Client: How does an antibody grip a surface that mixes exposed hydrophobic side chains with clusters of negative charge? My target is a type II toxin-antitoxin system HicB family antitoxin from Photobacterium kishitanii.

Target sequence: MKYLYPVAIELGDEKTAYGVCFPDLDGCFTAGDTYDEALINAPDAIDMYLEDLADNGKTPPIPTKIEAHINDPEYVVFLWSIIEIDVSPYMGGQ

Starting Fv, numbered sequentially along each chain: VH: QVQLVQSGAEVKKPGSSVKVSCKASGYAFRLQPINWVRQAPGQGLEWIGQIIPMRGKTNYNAKFQGRVTITVDKSTTTAYMELSSLRSEDTAVYFCAGSVGAPRFHAFGYWGQGTTVTVSS VL: DIQMTQSPSSLSASVGDRVTITCKASQDIKRRLAWYQQKPGKAPKFLIYYGHKLYWGVPDRFSGSGSGTDFTLTISSLQPEDFATYFCQQSYDNPFTFGQGTKLEIK

Predicted structure:
Amino acid sequence: MKYLYPVAIELGDEKTAYGVCFPDLDGCFTAGDTYDEALINAPDAIDMYLEDLADNGKTPPIPTKIEAHINDPEYVVFLWSIIEIDVSPYMGGQ
Amino acid sequence: QVQLVQSGAEVKKPGSSVKVSCKASGYAFRLQPINWVRQAPGQGLEWIGQIIPMRGKTNYNAKFQGRVTITVDKSTTTAYMELSSLRSEDTAVYFCAGSVGAPRFHAFGYWGQGTTVTVSS
Amino acid sequence: DIQMTQSPSSLSASVGDRVTITCKASQDIKRRLAWYQQKPGKAPKFLIYYGHKLYWGVPDRFSGSGSGTDFTLTISSLQPEDFATYFCQQSYDNPFTFGQGTKLEIK
């Protein structure tokens, strides 16, 4: 079972890293020194977040679509991507 | 590469306040929390609180609630911790610290060099 | 507040020894446990998060294990640079508390 999570990336510069957040995963974040590094780090951040949810008896949140967020003032300066995650390891019902 | 650089040592009298700065570079400052931790001489570590700059949300250790204020200046990527009504037991090294991994872990992967605050009468 | 109790409080060992330090939480903290190394006059150095995950750049002679209330830090072959004080820290609930520390001295 695979979910497609939207990923919002704030561009970095000489002073700041590229920041990554996830509208559907409250409090989940990662970063990179480049755009590519930030995207490469995103799947691991999602997996770690979902593992923690499973440890607390929670299942993966249902992804929203990027279109739900594109006019949100919080995300105005962000670039968007989508990350596919195999959520099967984190589903309950054992 | 993440760096957290703190302001210099302070000597204060009881009843006064201290404000310590922590300038971040190479950090996703708007998204990643900044934490404050102190260590009294010869003692362990004590978490004071944190701020998440994007939302301005603060979480304080109840022990310090009412005496501590954590703020940020996003334009200079600098966090501040102000502790008021100082007592001799507030004498410690004060560290700022940045989180790693998922924020729910609140693990501190990046540390400033520490700021010694001495409170003496 | 969640109390974090480390054992032993201090330990003497030789280079090459296998060293184990334990940390006990006063309640179930799942795997939300980190380990730090601190040398005198320095800031803590992050070693392990989520009970067992090794942070980038940490030598693989360090390992962590445990979940719930009982956690261990192991150094498989002690090196001269490893003498320091070690702290555990729970990241489960506010306030995020630390153990009292374990001082590791080299004989």

Consultant: The structures and outcomes here are computed, not measured, so real binding may differ. Your starting design is the reference until a mutant outdoes it. Binder residues are labelled VH or VL; the rest are the target's.

Client: What about VH Y27H/A28T? In CDR-H1, VH Tyr27 hydrogen-bonds to Ala17, backbone to backbone, and VH Ala28 brushes Ala17 through Gly19.

Consultant: It is less likely to bind, by the model. No reliable pose emerges, so contacts cannot explain why.

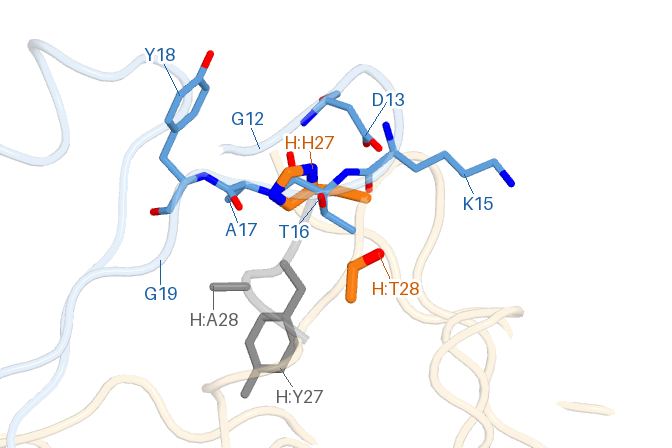
VH Y27H/A28T laid onto the reference pose near Ala17 and Tyr18, with old side chains gray, new ones orange and target residues blue. The close-ups each come from a single predicted structure, whose polar contacts are dashed; the text follows the consensus of the predictions, so the two can differ.

Client: And VH P103R with VL Y50F? The CDR-H3 proline grazes Gly27 through Phe29; the CDR-L2 tyrosine rests against Glu51 and hydrogen-bonds to Asp55.

Consultant: Binding is predicted to be weaker, again without a dependable pose. Losing the tyrosine hydroxyl or the proline's rigidity could matter.

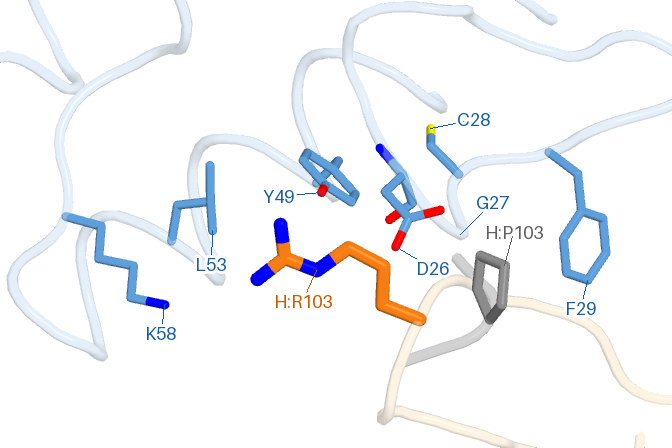
VH P103R laid onto the reference pose near Gly27, Cys28 and Phe29.

Client: VH L31V/F105T with VL R31K? VH Leu31 touches Gly19, Val20, Cys21 and Phe78, VH Phe105 touches Met48 and Asp52, and VL Arg31 forms salt bridges with Glu51 and Asp55.

Consultant: This mutant is predicted to bind more tightly and becomes the reference. The threonine and lysine make no lasting contact. Valine gives up Val20, while VH Arg30 gains Phe78 and VH Met54 gains Tyr75. A smaller side chain may let CDR-H1 settle better, though no change is isolated.

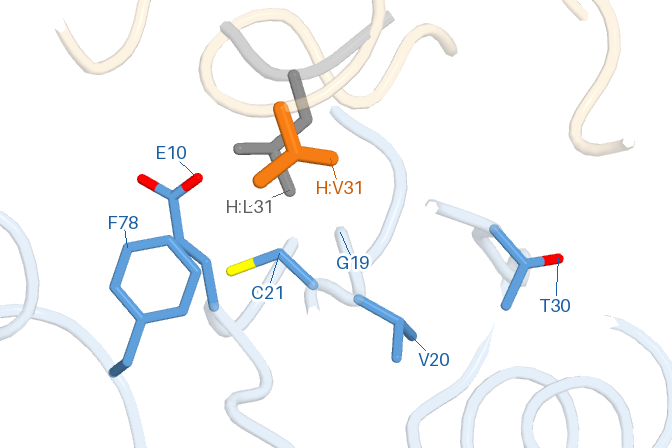
VH L31V beside Gly19, Cys21 and Phe78.

Client: VH G26H/V100P? The glycine makes a backbone hydrogen bond with Lys15, and the valine skims Phe29.

Consultant: The model finds it more likely to bind, so both changes carry forward. Histidine keeps that bond and adds one to Glu14's backbone; proline lightly touches Phe29 and Thr30. Both may stiffen their loops.

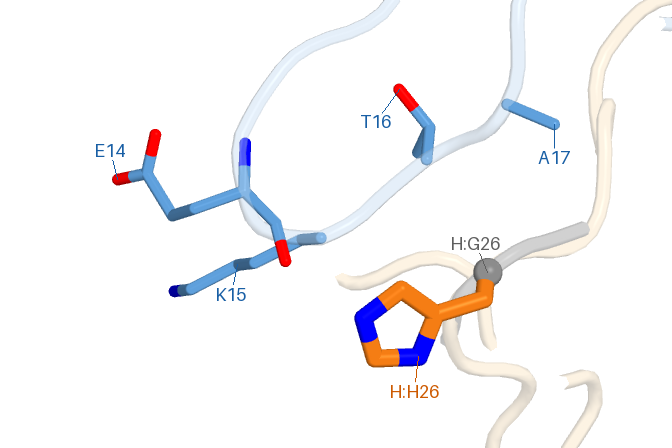
VH G26H beside Glu14 and Lys15.

Client: VH H26G/V31L? The histidine bonds to Glu14 and Lys15, and the valine sits against Gly19, Cys21 and Phe78.

Consultant: Predicted binding is far weaker. The Glu14 bond goes, and although leucine regains Val20, VH Arg30 leaves Val77 and Phe78. The extra bulk may displace its neighbour.

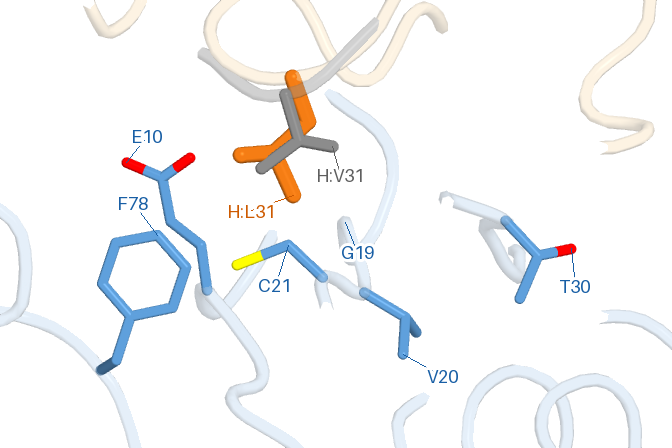
VH V31L beside Val20, Cys21 and Phe78.

Client: In CDR-H3, VH S99N/H106Y? The serine lies against Phe29; the histidine has no stable contact.

Consultant: Tighter binding is predicted, making this the reference. Asparagine stays on Phe29 and tyrosine grazes Met48. VL Lys31 now pairs with Asp55, and VL Tyr50 hydrogen-bonds to Asp52, so the benefit may come indirectly, from positioning VL against the acidic helix.

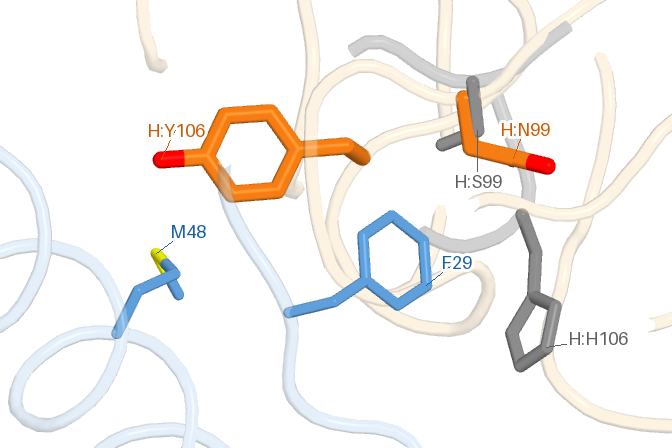
VH S99N/H106Y with Phe29 and Met48.

Client: VH P33F with VL R32Y? The proline rests on Phe29, and the arginine forms a salt bridge with Asp52.

Consultant: It is far less likely to bind, by the model, which finds no convincing pose. Crowding at Phe29 and the lost charge are both plausible causes.

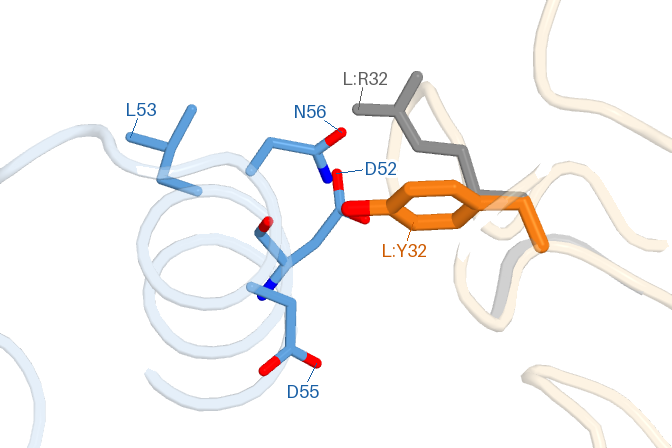
VL R32Y laid onto the reference pose near Asp52 and Asn56.

Client: VH Y27M/R30S with VL K31V? VH Tyr27 grazes Thr16 and Ala17. VH Arg30 pairs with Glu10 and lies against Val77 and Phe78, while VL Lys31 pairs with Asp55.

Consultant: The prediction is much weaker binding. Methionine makes a backbone bond with Ala17, but serine offers only a hydrogen bond to Glu10, and valine has no steady partner. Removing positive charges from this acidic surface probably hurts.

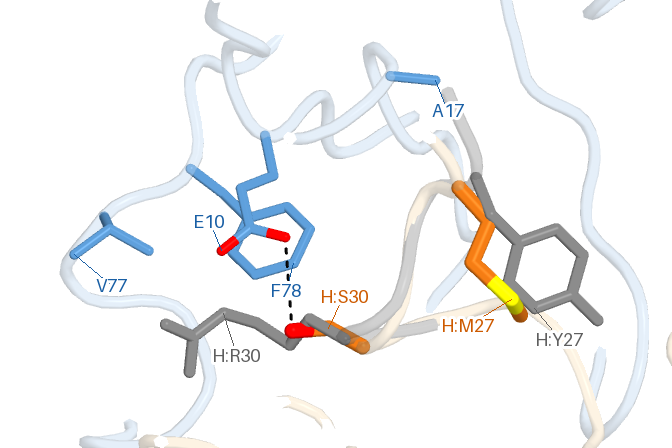
VH Y27M/R30S with Glu10, Ala17, Val77 and Phe78.

Client: VH H26G with VL R32Y? In this reference, the histidine has just its Lys15 backbone bond; the arginine pairs with Asp52.

Consultant: It is predicted to bind more weakly. Glycine keeps the backbone bond, and tyrosine hydrogen-bonds to Asp52 and Asn56. However, VL Tyr50 loses Asp52 and VL Lys53 loses its Glu51 salt bridge. Neutral bonds may not replace that charged network.

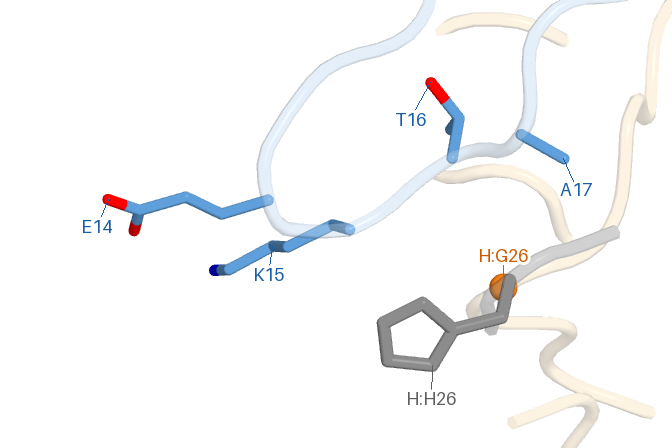
VH H26G beside Lys15.

Client: VH H26Y/M54H? Besides the histidine's Lys15 bond, this involves the CDR-H2 methionine touching Cys21, Glu74, Tyr75 and Phe78.

Consultant: Binding becomes far less likely, by the model. Tyrosine keeps the bond and leans on Glu14. The new histidine bonds to Glu74's backbone but misses Cys21, and VH Arg30 loses Val77 and Phe78. Flexible, nonpolar methionine may fit this patch better.

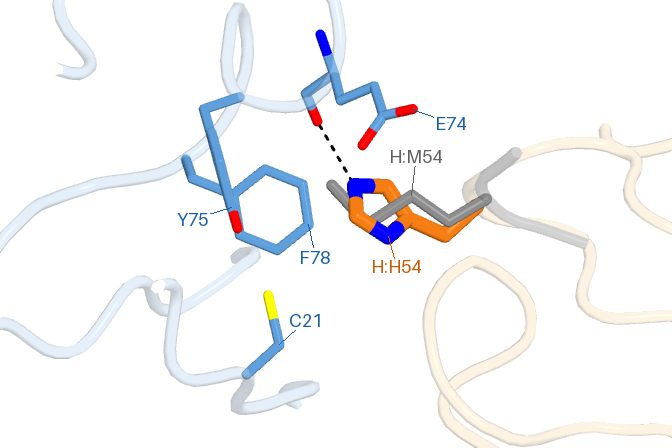
VH M54H among Cys21, Glu74, Tyr75 and Phe78.

Client: VH V31I/T105R with VL K53L? The valine touches Gly19, Cys21 and Phe78, the threonine now touches Met48 and Asp52, and the lysine meets Met48 and pairs with Glu51.

Consultant: Far weaker binding is expected. Isoleucine adds Val20 and Phe29, but VH Arg30 again leaves Val77 and Phe78. The new arginine only grazes the helix, and leucine holds nothing steadily. Crowding and the lost salt bridge may both contribute.

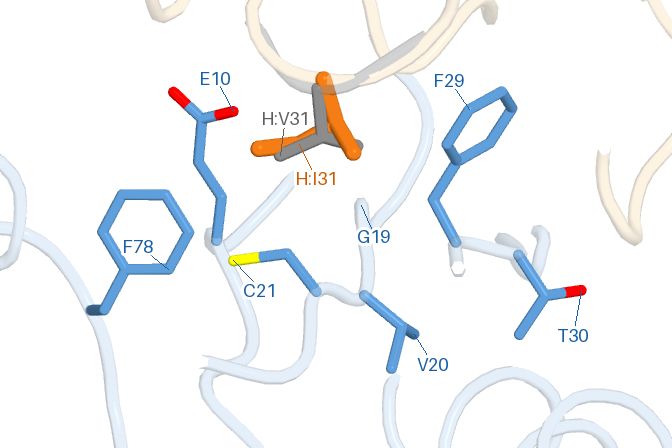
VH V31I beside Val20, Phe29 and Phe78.

Client: VL R32I/Y92N? The arginine pairs with Asp52, and the CDR-L3 tyrosine brushes Asn56.

Consultant: This one is less likely to bind, by the model. Isoleucine scarcely reaches Asp52, and asparagine finds no lasting partner. VH Arg104 takes over the salt bridge, but VL Tyr50 loses its Asp52 hydrogen bond, so compensation seems incomplete.

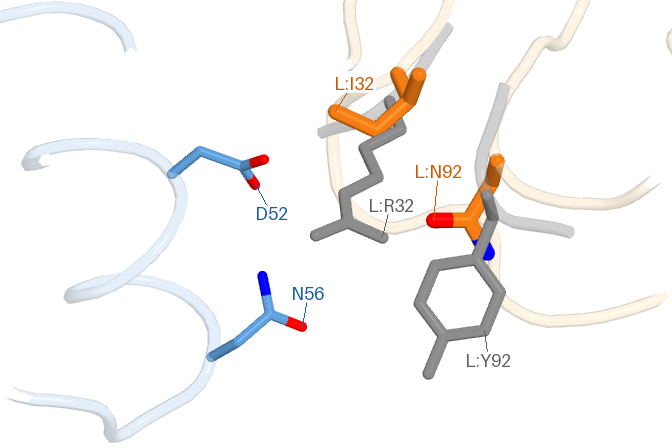
VL R32I/Y92N with Asp52 and Asn56.

Client: VH P33I/P100R/A102L? VH Pro33 rests on Phe29, VH Pro100 skims Phe29 and Thr30, and VH Ala102 grazes Gly27 through Phe29 and Tyr49.

Consultant: It is predicted to bind much more weakly. Isoleucine keeps Phe29 and arginine gains an Asp33 salt bridge, but leucine only brushes Met48. Compact residues may suit the loops around Phe29 better.

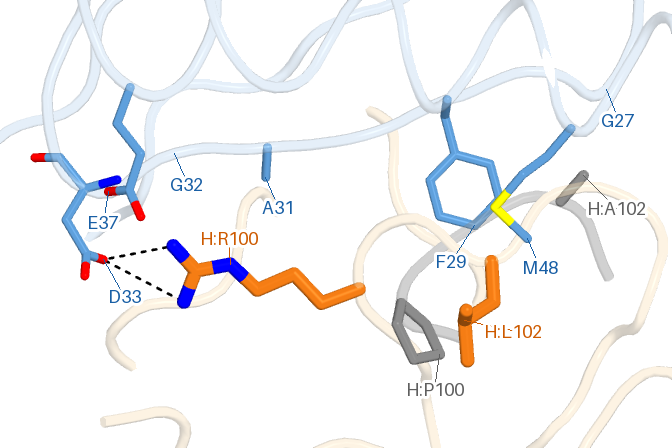
VH P100R/A102L near Phe29, Asp33 and Met48.

Client: VH H26G/R55G? The histidine has its Lys15 bond; the arginine pairs with Asp72 and touches Glu74.

Consultant: Predicted binding weakens. The glycines make backbone bonds to Lys15 and Glu74, but the salt bridge is gone. That loss or looser loops could be responsible.

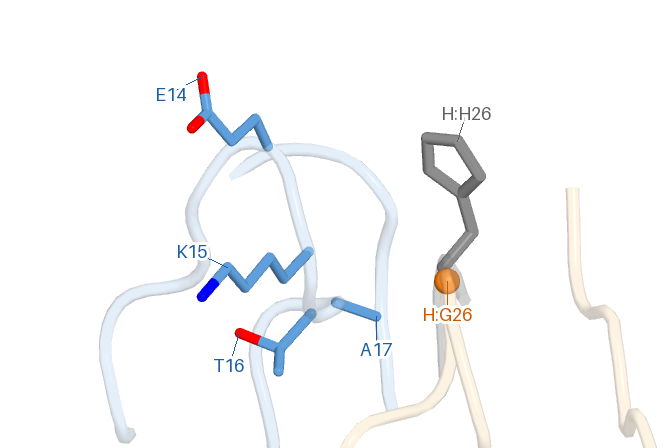
VH H26G with Glu14 and Lys15.

Client: VH V31I/A102E? The valine touches Gly19, Cys21 and Phe78; the alanine grazes Gly27 through Phe29 and Tyr49.

Consultant: The model makes it far less likely to bind. Isoleucine again adds Val20 and Phe29, glutamate lies against Met48, and VL Tyr50 loses Glu51. Added bulk, or negative charge near the acidic helix, may be the cause.

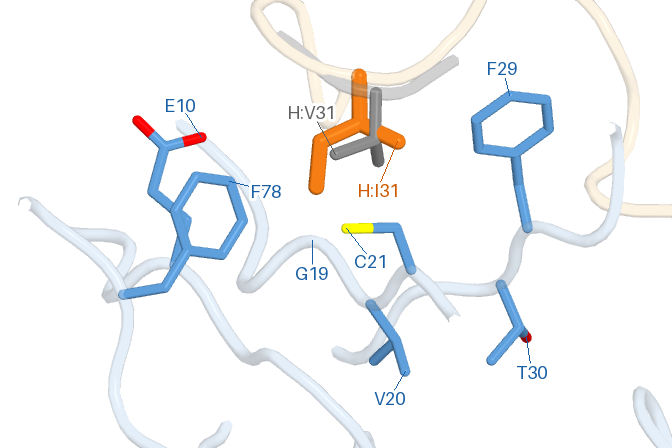
VH V31I among Gly19, Val20, Cys21 and Phe29.

Client: Which design comes out best?

Consultant: The one combining VH G26H/L31V/S99N/V100P/F105T/H106Y with VL R31K. It has a confidently modelled interface and is predicted to bind far more tightly than the starting design.

Final sequence: VH: QVQLVQSGAEVKKPGSSVKVSCKASHYAFRVQPINWVRQAPGQGLEWIGQIIPMRGKTNYNAKFQGRVTITVDKSTTTAYMELSSLRSEDTAVYFCAGNPGAPRTYAFGYWGQGTTVTVSS VL: DIQMTQSPSSLSASVGDRVTITCKASQDIKKRLAWYQQKPGKAPKFLIYYGHKLYWGVPDRFSGSGSGTDFTLTISSLQPEDFATYFCQQSYDNPFTFGQGTKLEIK

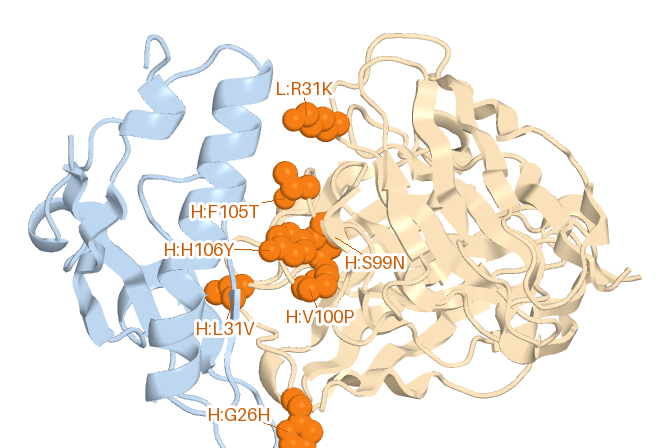
The final complex, target pale blue and binder pale orange, with side chains that differ from the start as orange spheres.

Client: What does this target want from a binder?

Consultant: The predictions favor close nonpolar packing flanked by positive charge, although the changes always came in groups, leaving individual roles inferred. Around Cys21 and Phe78, they favor small VH Val31, flexible VH Met54 and VH Arg30, which also pairs with Glu10. Phe29 is covered by VH Gln32, Pro33, Asn99 and Pro103. VH His26 holds Lys15's backbone, and VH Arg55 meets Asp72.

On the acidic helix, they favor VL Lys31, Arg32 and Lys53 opposite Asp55, Asp52 and Glu51 respectively, with VL Tyr50 supplying hydrogen bonds. Avoid neutralizing those basic residues, enlarging VH positions 31, 33 or 102, or returning VH position 26 to glycine. An extra contact is not enough if it costs a neighbour its own.